Substitutions in a minibinder against an AraC family transcriptional regulator

A surface that mixes acidic side chains with small hydrophobic ones poses a chemical problem: a binder has to cover the nonpolar atoms without stranding polar groups that would otherwise be solvated. The site here is such a surface, formed by helices and loops of an AraC family transcriptional regulator from Paenibacillaceae. All structures and binding outcomes described here are computed predictions, not measurements.

The target sequence is MVGTIASDEQWQAIITNDLSYDTQFWYGVHSTKIVCRPSCRSRNPGRNGISIYDSIQLAFTQGYRPCKRCKPEAISIPQQQWIESVQLWIDEHLHEQLTLTMIAKHNHSSPYHLQRVFKQQLGISPNRYIQQQRMKEAAQLLVTTKLSVATIGECIGMNNATYFNTLFTKIMGLSPLQYRKSKCGNIQNDEGDYDD

The starting binder, 84 residues long, is SNNGFHISDEELRILIEKVARMSPEELDELVEELAPFLSPSTARTARGMGKERTQAGYELIASLIQFTDHPGVNELFRRAMRMN

In silico complex, binder last:
Amino acid sequence: MVGTIASDEQWQAIITNDLSYDTQFWYGVHSTKIVCRPSCRSRNPGRNGISIYDSIQLAFTQGYRPCKRCKPEAISIPQQQWIESVQLWIDEHLHEQLTLTMIAKHNHSSPYHLQRVFKQQLGISPNRYIQQQRMKEAAQLLVTTKLSVATIGECIGMNNATYFNTLFTKIMGLSPLQYRKSKCGNIQNDEGDYDD
Amino acid sequence: SNNGFHISDEELRILIEKVARMSPEELDELVEELAPFLSPSTARTARGMGKERTQAGYELIASLIQFTDHPGVNELFRRAMRMN
Repeated sequence: MVGTIASDEQWQAIITNDLSYDTQFWYGVHSTKIVCRPSCRSRNPGRNGISIYDSIQLAFTQGYRPCKRCKPEAISIPQQQWIESVQLWIDEHLHEQLTLTMIAKHNHSSPYHLQRVFKQQLGISPNRYIQQQRMKEAAQLLVTTKLSVATIGECIGMNNATYFNTLFTKIMGLSPLQYRKSKCGNIQNDEGDYDD
Repeated sequence: SNNGFHISDEELRILIEKVARMSPEELDELVEELAPFLSPSTARTARGMGKERTQAGYELIASLIQFTDHPGVNELFRRAMRMN
């Protein structure tokens, strides 16, 4: 597929070498057939001498080769930034009934690819990440509210109170009620290491 | 002491009812005004649960107002109680 013309925002990112755009698009220099990331300092292109690609693979299919200086195909940078955006999306939707299919769809991936890359980059599965984040928020709500355990579970996307209690105890080392009691009833025992 | 938690059980019950009657726009505004006094994760939970329009969400938002002893949050409480 042919690349697109740079928007004013994309062009500004290229000429200022803006690192914050390095996972959003790539540009191909027509004269050299080299594809670069926006922050690349090796090129001084004219705006009409470049094409924009939302996927580096599209640039490859158009005959571009990757810049050896900025290494725009390096999996660690784009995958790390993509996984960070997936984490943010998950954190914003913890209260929902999440499935791997939903997460993958909203983040423009297949479930298999998401699980593989997520585990490669973070060392844990998306499901385990979700569980950990839910338990951390539950711990916060236990201390900052008087809500019942069942209501807290509902607020974090866990409607099964028995499973919530079991998982919380496994991850945090104390039941939800024991955790609340230990944090609310004791100034001298503020150890602070249970949430890390 | 728990001075910031002087909301009586009756006042909390009324606050929950007031929160439940807010329009989506009113509730979003309340949550955004409350958010600076919350941890980032709790603010996200309050935003999400506010949009769900459930009893658990109304209880959450009311409880967060109850537990924050700050003039800005106290004003949010008073404003919510005056609504209708």

The binder engages through helices 3 and 4. On helix 3, S41, T42 and T45 hydrogen bond to target E137, R44 lies against D91 and E92, M49 against H95 and C155, and E52 against H95. On helix 4, A56 meets target E154, L60 rests on L141, L147 and C155, and S63 and F67 cover the stretch from T144 to L147. Each step modifies the working design, the best so far, and is judged against it.

The first step, S41→A/T42→V/G48→D, is predicted to be very harmful. Binder S41 and T42 lose the hydroxyls that bond to target E137, while an aspartate replaces a glycine that only grazes target H95. The variant cannot be placed reliably on the target. Leaving the E137 carboxylate short of donors is a plausible cause, though D48 may contribute.

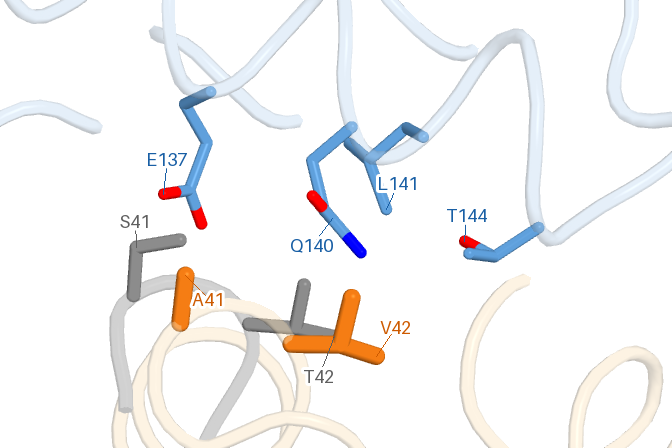
S41→A and T42→V near target E137, Q140, L141 and T144, with old side chains gray, new ones orange and target residues blue. In every panel, a dashed line is a polar contact in that particular model; the text goes by what most predictions agree on, which may be fewer bonds.

With V19→I/Q66→R/F67→E, the modelled interface improves. Binder position 19, in helix 1, makes no lasting target contact, and R66 only brushes target K146, as the glutamine did. The phenylalanine at 67 lay against target T144, T145 and K146, whereas the glutamate hardly reaches them. An acid may suit this edge near a lysine, but the credit cannot be divided among the substitutions. All three enter the working design.

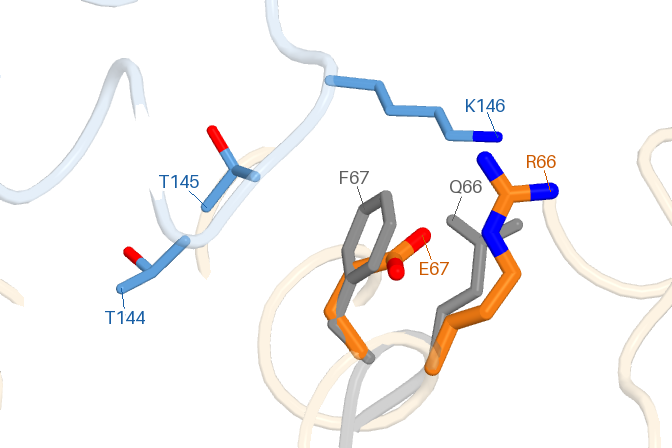
Q66→R and F67→E beside target T144, T145 and K146.

G48→K/M49→Q/E59→A makes the modelled interaction much weaker. Binder K48 now lies against target H95, and Q49 hydrogen bonds to the backbone of C155, but it gives up the methionine's contact with H95. A59 cannot make the hydrogen bond that E59 offers target T151 in the working design, and binder T45 loses its packing against E137. The new contacts apparently fail to repay these losses, and the variant is dropped.

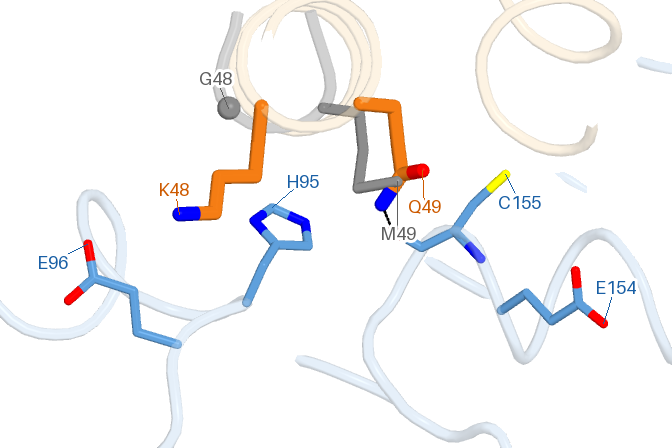
G48→K and M49→Q with target H95, E96, E154 and C155.

R44→W/M49→L/L60→S is predicted to be severely damaging, and no dependable binding mode emerges. Tryptophan removes the binder's positive charge beside target D91 and E92, leucine puts a branched side chain where methionine reaches H95 and C155, and serine offers a small polar group to L147 and C155. Any of these could be responsible.

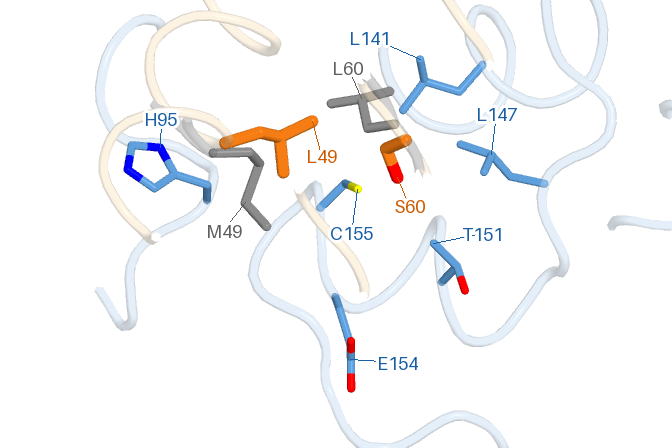
M49→L and L60→S, laid onto the earlier design's pose, with target H95, L141, L147 and C155.

For L12→T/I14→E, the modelled interaction gets stronger. Both positions are in binder helix 1, and neither has a persistent target contact before or after. Binder S63 gains contact with target T145, but the contacts do not really explain the result. Replacing hydrophobic side chains with polar ones may act indirectly, through the binder's own fold. Both are carried forward.

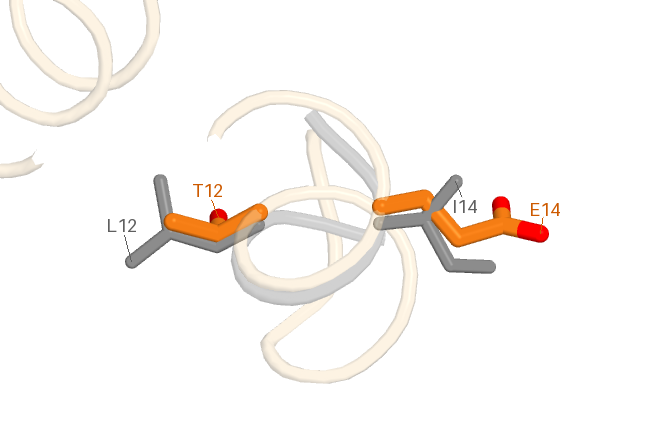
L12→T and I14→E, with no target residue close enough to be drawn.

After T45→F/S63→L, the modelled interface deteriorates sharply, leaving the binder's position uncertain. Binder T45 both bonds to target E137 and fits against E137 and C155, while S63 sits against T145 and L147. Both replacements add bulk and remove a hydroxyl, so crowding or the lost bond to E137 could account for it.

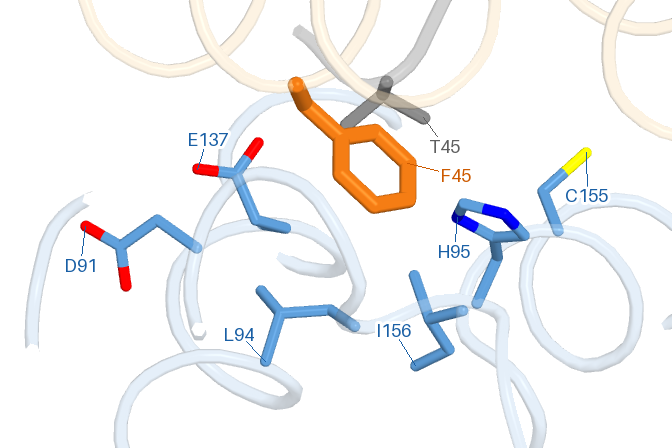
T45→F among target D91, L94, H95, E137, C155 and I156.

R44→L/E52→Y/L60→M is predicted to be strongly harmful. Binder L44 touches target L88 and E92 instead of the acidic pair D91 and E92. Y52 keeps the contact with H95, and M60 keeps those with L141, L147 and C155. Binder L64 picks up target T145 as T45 loses C155, suggesting a shifted fit. With so much packing retained, the missing arginine charge is one suspect, though it is not tested alone.

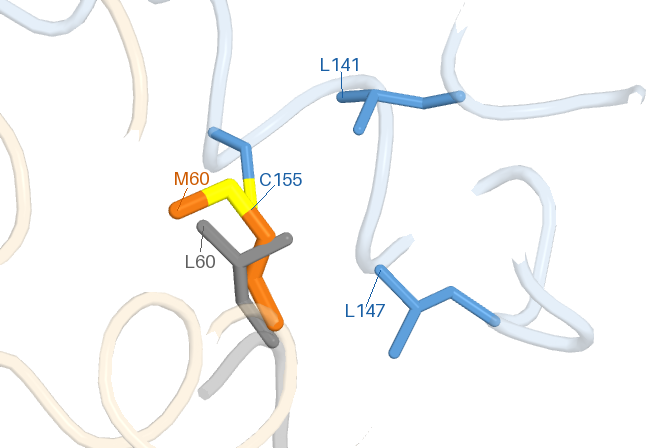
L60→M against target L141, L147 and C155.

E52→K, on its own, is predicted to be helpful. The binder's glutamate lay against target H95 with its negative charge close to that of E96. Lysine preserves the H95 contact, removes that repulsion and donates a hydrogen bond to the H95 backbone. Charge and hydrogen bonding probably both contribute, and K52 joins the working design.

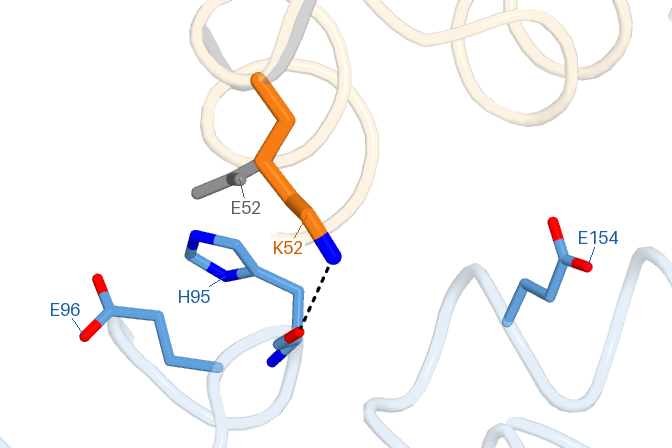
E52→K near target H95, E96 and E154.

The modelled interaction becomes far weaker with T45→V/E59→P. Valine has nearly the shape of threonine and still fits against target E137 and C155, but it cannot hydrogen bond to the carboxylate. Binder P59 loses the bond to target T151 and only skims L147. Proline may also distort helix 4, so the cost cannot be assigned to the T45 hydroxyl alone.

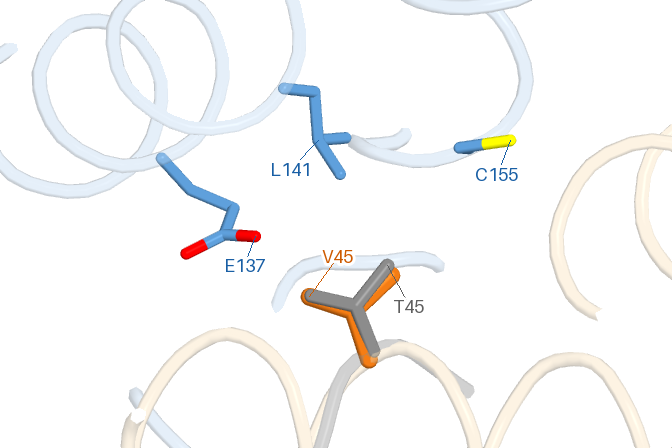
T45→V with target E137, L141 and C155.

E67→L is predicted to be damaging. The binder's leucine settles against target T145 and K146, which the glutamate scarcely touched, so more contact gives a poorer result. Since nothing else is substituted, this suggests that the edge prefers glutamate to a hydrophobic side chain, perhaps through attraction to K146 or better solvation. E67 stays.

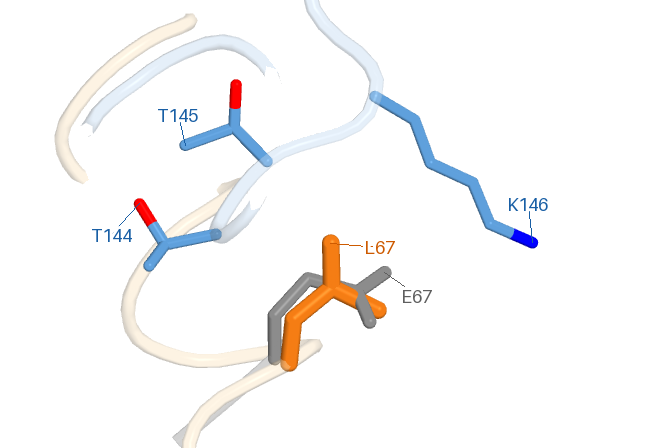
E67→L beside target T144, T145 and K146.

With S41→P/L60→M/E67→L, the modelled interface deteriorates badly. Binder P41 touches target E137 without bonding to it, and the neighboring T42 loses its bond to E137 too. M60 reaches L141 as well as L147 and C155, and L67 again lies against T145 and K146. L67 is already unfavorable alone, and the loss of donors around E137 probably adds to the damage.

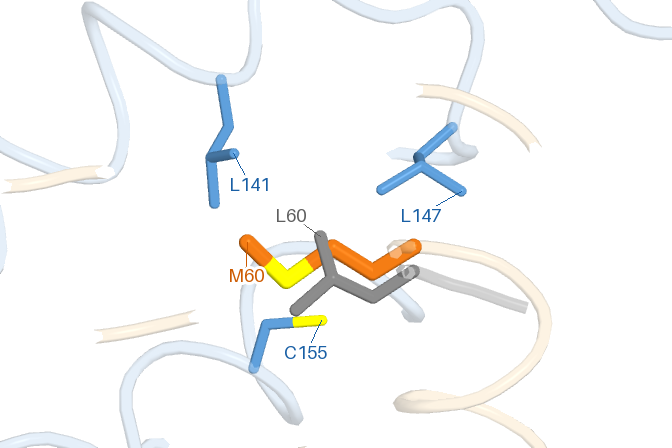
L60→M with target L141, L147 and C155.

S39→E/S63→P is predicted to be highly damaging, with no convincing placement of the binder. S39 sits in a binder loop, at the fringe of target Q140, and a glutamate there adds negative charge not far from E137. Proline at 63 removes a backbone donor from helix 4 where it meets target T145 and L147. Either could unsettle the complex.

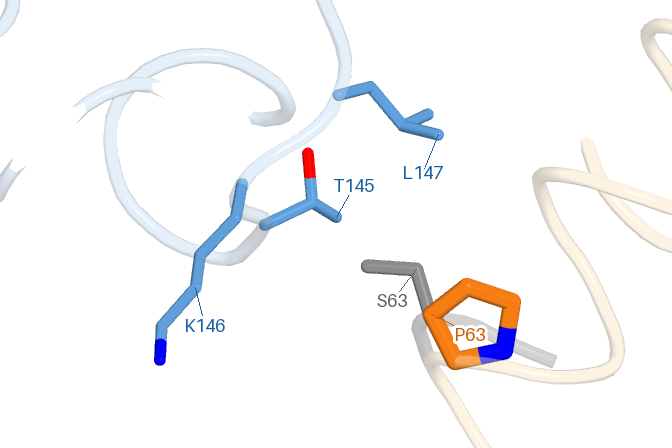
S63→P next to target T145, K146 and L147.

M49→L/E59→Q weakens the modelled interaction. Binder L49 retains the methionine's partners, target H95 and C155. Q59 still touches target T151 but no longer hydrogen bonds to it. A neutral amide is a poorer acceptor than a carboxylate, which may explain the decline, although leucine may also fit less well.

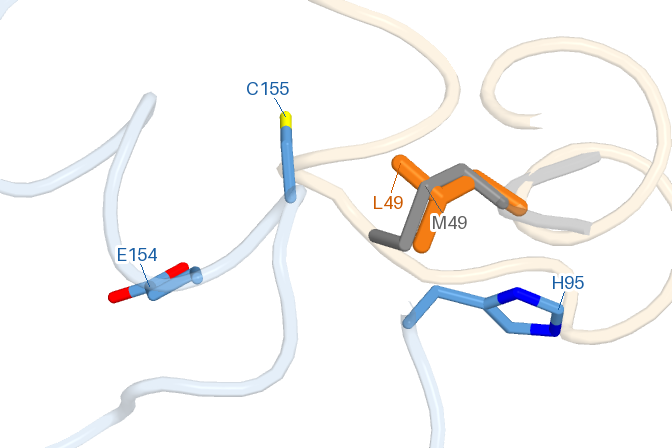
M49→L with target H95, E154 and C155.

L60→G alone is predicted to be very harmful. The leucine covered target L147 and C155, whereas glycine retains only a faint contact with L147. The rest of the binder rearranges: M49 leaves target H95 for L141, K52 bonds to the E154 backbone, L64 reaches T145, T42 loses its bond to E137, and T45 loses C155. L60 therefore seems to hold the whole interface in register, though glycine may also loosen the helix.

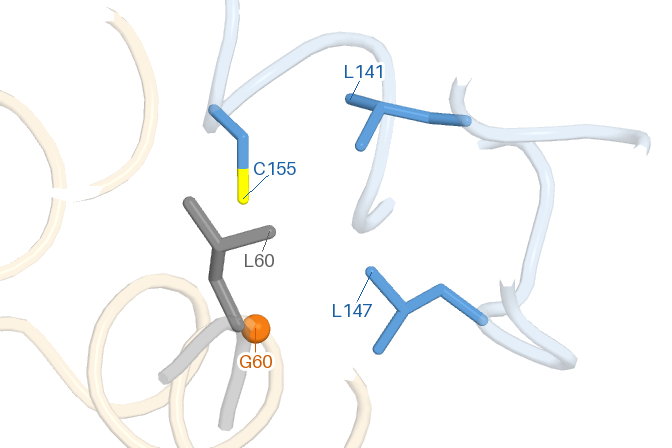
L60→G opposite target L141, L147 and C155.

The pair M49→L/E59→D is also predicted to be harmful. L49 again keeps target H95 and C155. Aspartate preserves the charge at binder position 59 but is a carbon shorter, and it only brushes target L147 and T151, with no hydrogen bond. Binder A56 also loses target E154. Together with the glutamine variant, this suggests that both reach and charge matter at 59, but the two share L49, which could explain either result.

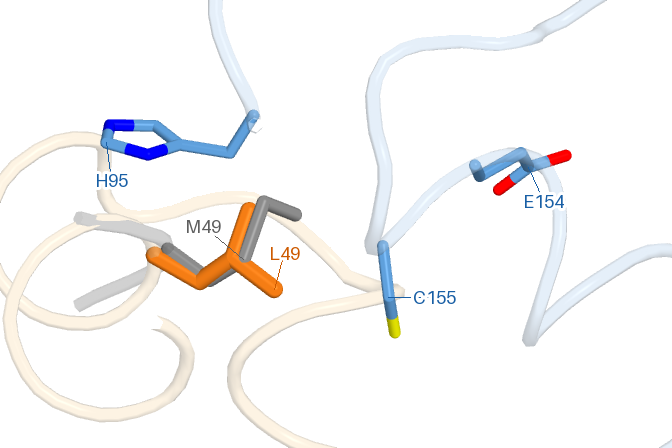
M49→L near target H95, E154 and C155.

M49→R/A56→Y leaves the modelled interaction greatly weakened and the binding mode unresolved. Arginine brings a charge to the binder position that covers target H95 and C155, and tyrosine puts a large ring where a methyl group meets E154. There may be too little room for either.

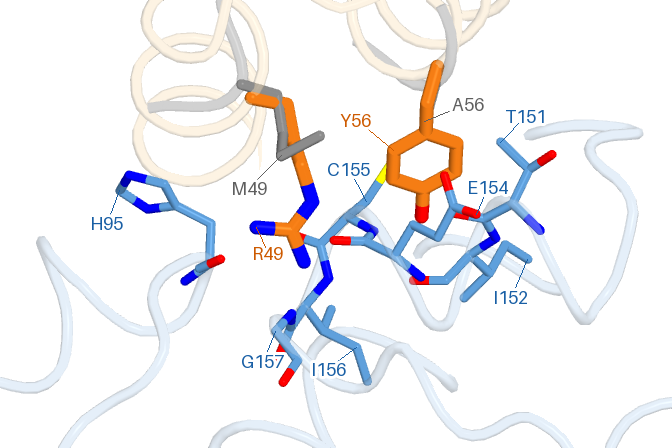
M49→R and A56→Y, laid onto the earlier design's pose, with target H95, T151, E154 and C155.

Under S39→N/S41→R/G48→A, the modelled interface deteriorates. Binder N39 and A48 make fuller contact with target Q140 and H95, respectively. R41 lies along target K136 and E137, but it does not reproduce the serine's hydrogen bond, and it brings positive charge near K136. Binder T42 loses its E137 bond as well. Charge complementarity with E137 appears to be no replacement for well-placed hydroxyls.

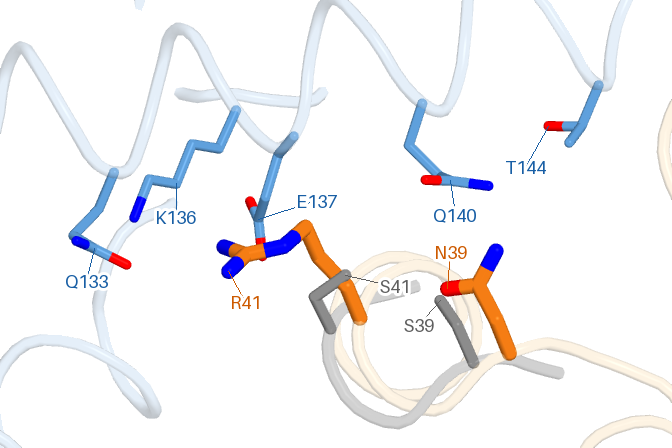
S39→N and S41→R near target K136, E137 and Q140.

A56→S/S63→D/E67→D is predicted to be markedly damaging. Binder S56 adds a hydrogen bond to target E154, D63 adds one to the K146 backbone while keeping T145 and L147, and D67 remains as peripheral as the glutamate. These contacts do not explain the loss. Desolvating an aspartate beside L147 may be costly, and serine and aspartate both favor helices less than alanine and glutamate do.

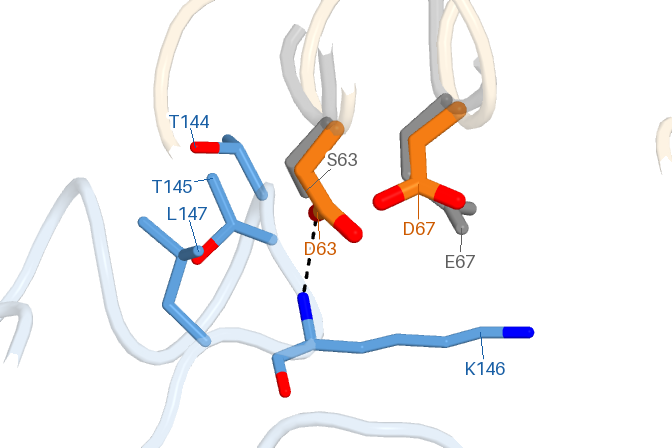
S63→D and E67→D along target T144, T145, K146 and L147.

The best design overall is the one reached with E52→K. It carries L12→T/I14→E/V19→I/E52→K/Q66→R/F67→E, has a confidently modelled interface, and is predicted to bind far better than the starting design.

Its sequence is SNNGFHISDEETRELIEKIARMSPEELDELVEELAPFLSPSTARTARGMGKKRTQAGYELIASLIRETDHPGVNELFRRAMRMN

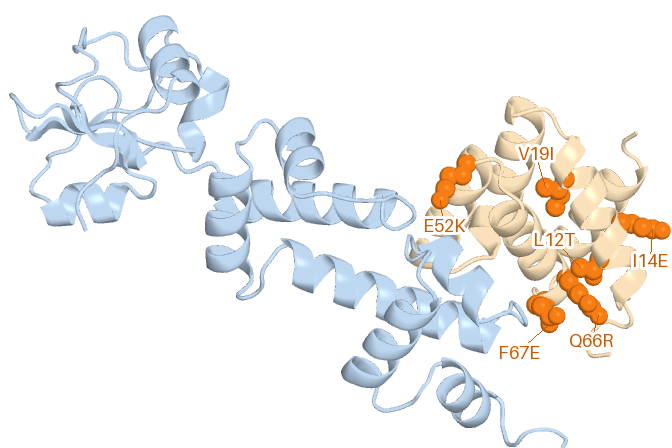
The final complex, with the target pale blue, the binder pale orange and the side chains that differ from the start as orange spheres.

For this target, the predictions favor small hydroxyl donors at binder positions 41, 42 and 45 around target E137, and leucine at 60 against target L147 and C155. They favor lysine over glutamate at 52, beside target H95 and E96, and glutamate over leucine at 67, near K146. The preferences at 52, 60 and 67 rest on single substitutions, while the rest are inferred from combinations. On that weaker evidence, the binder is best left with arginine at 44 by target D91 and E92, methionine at 49 over H95 and C155, glutamate at 59 to reach T151, and small residues at 56 and 63. The predictions argue against stripping donors from E137, emptying position 60, adding bulk at 45, 56 or 63, and putting proline in the contact helices. They also caution against judging a substitution by the contacts it gains, since several variants add packing or hydrogen bonds and are still predicted to bind more weakly.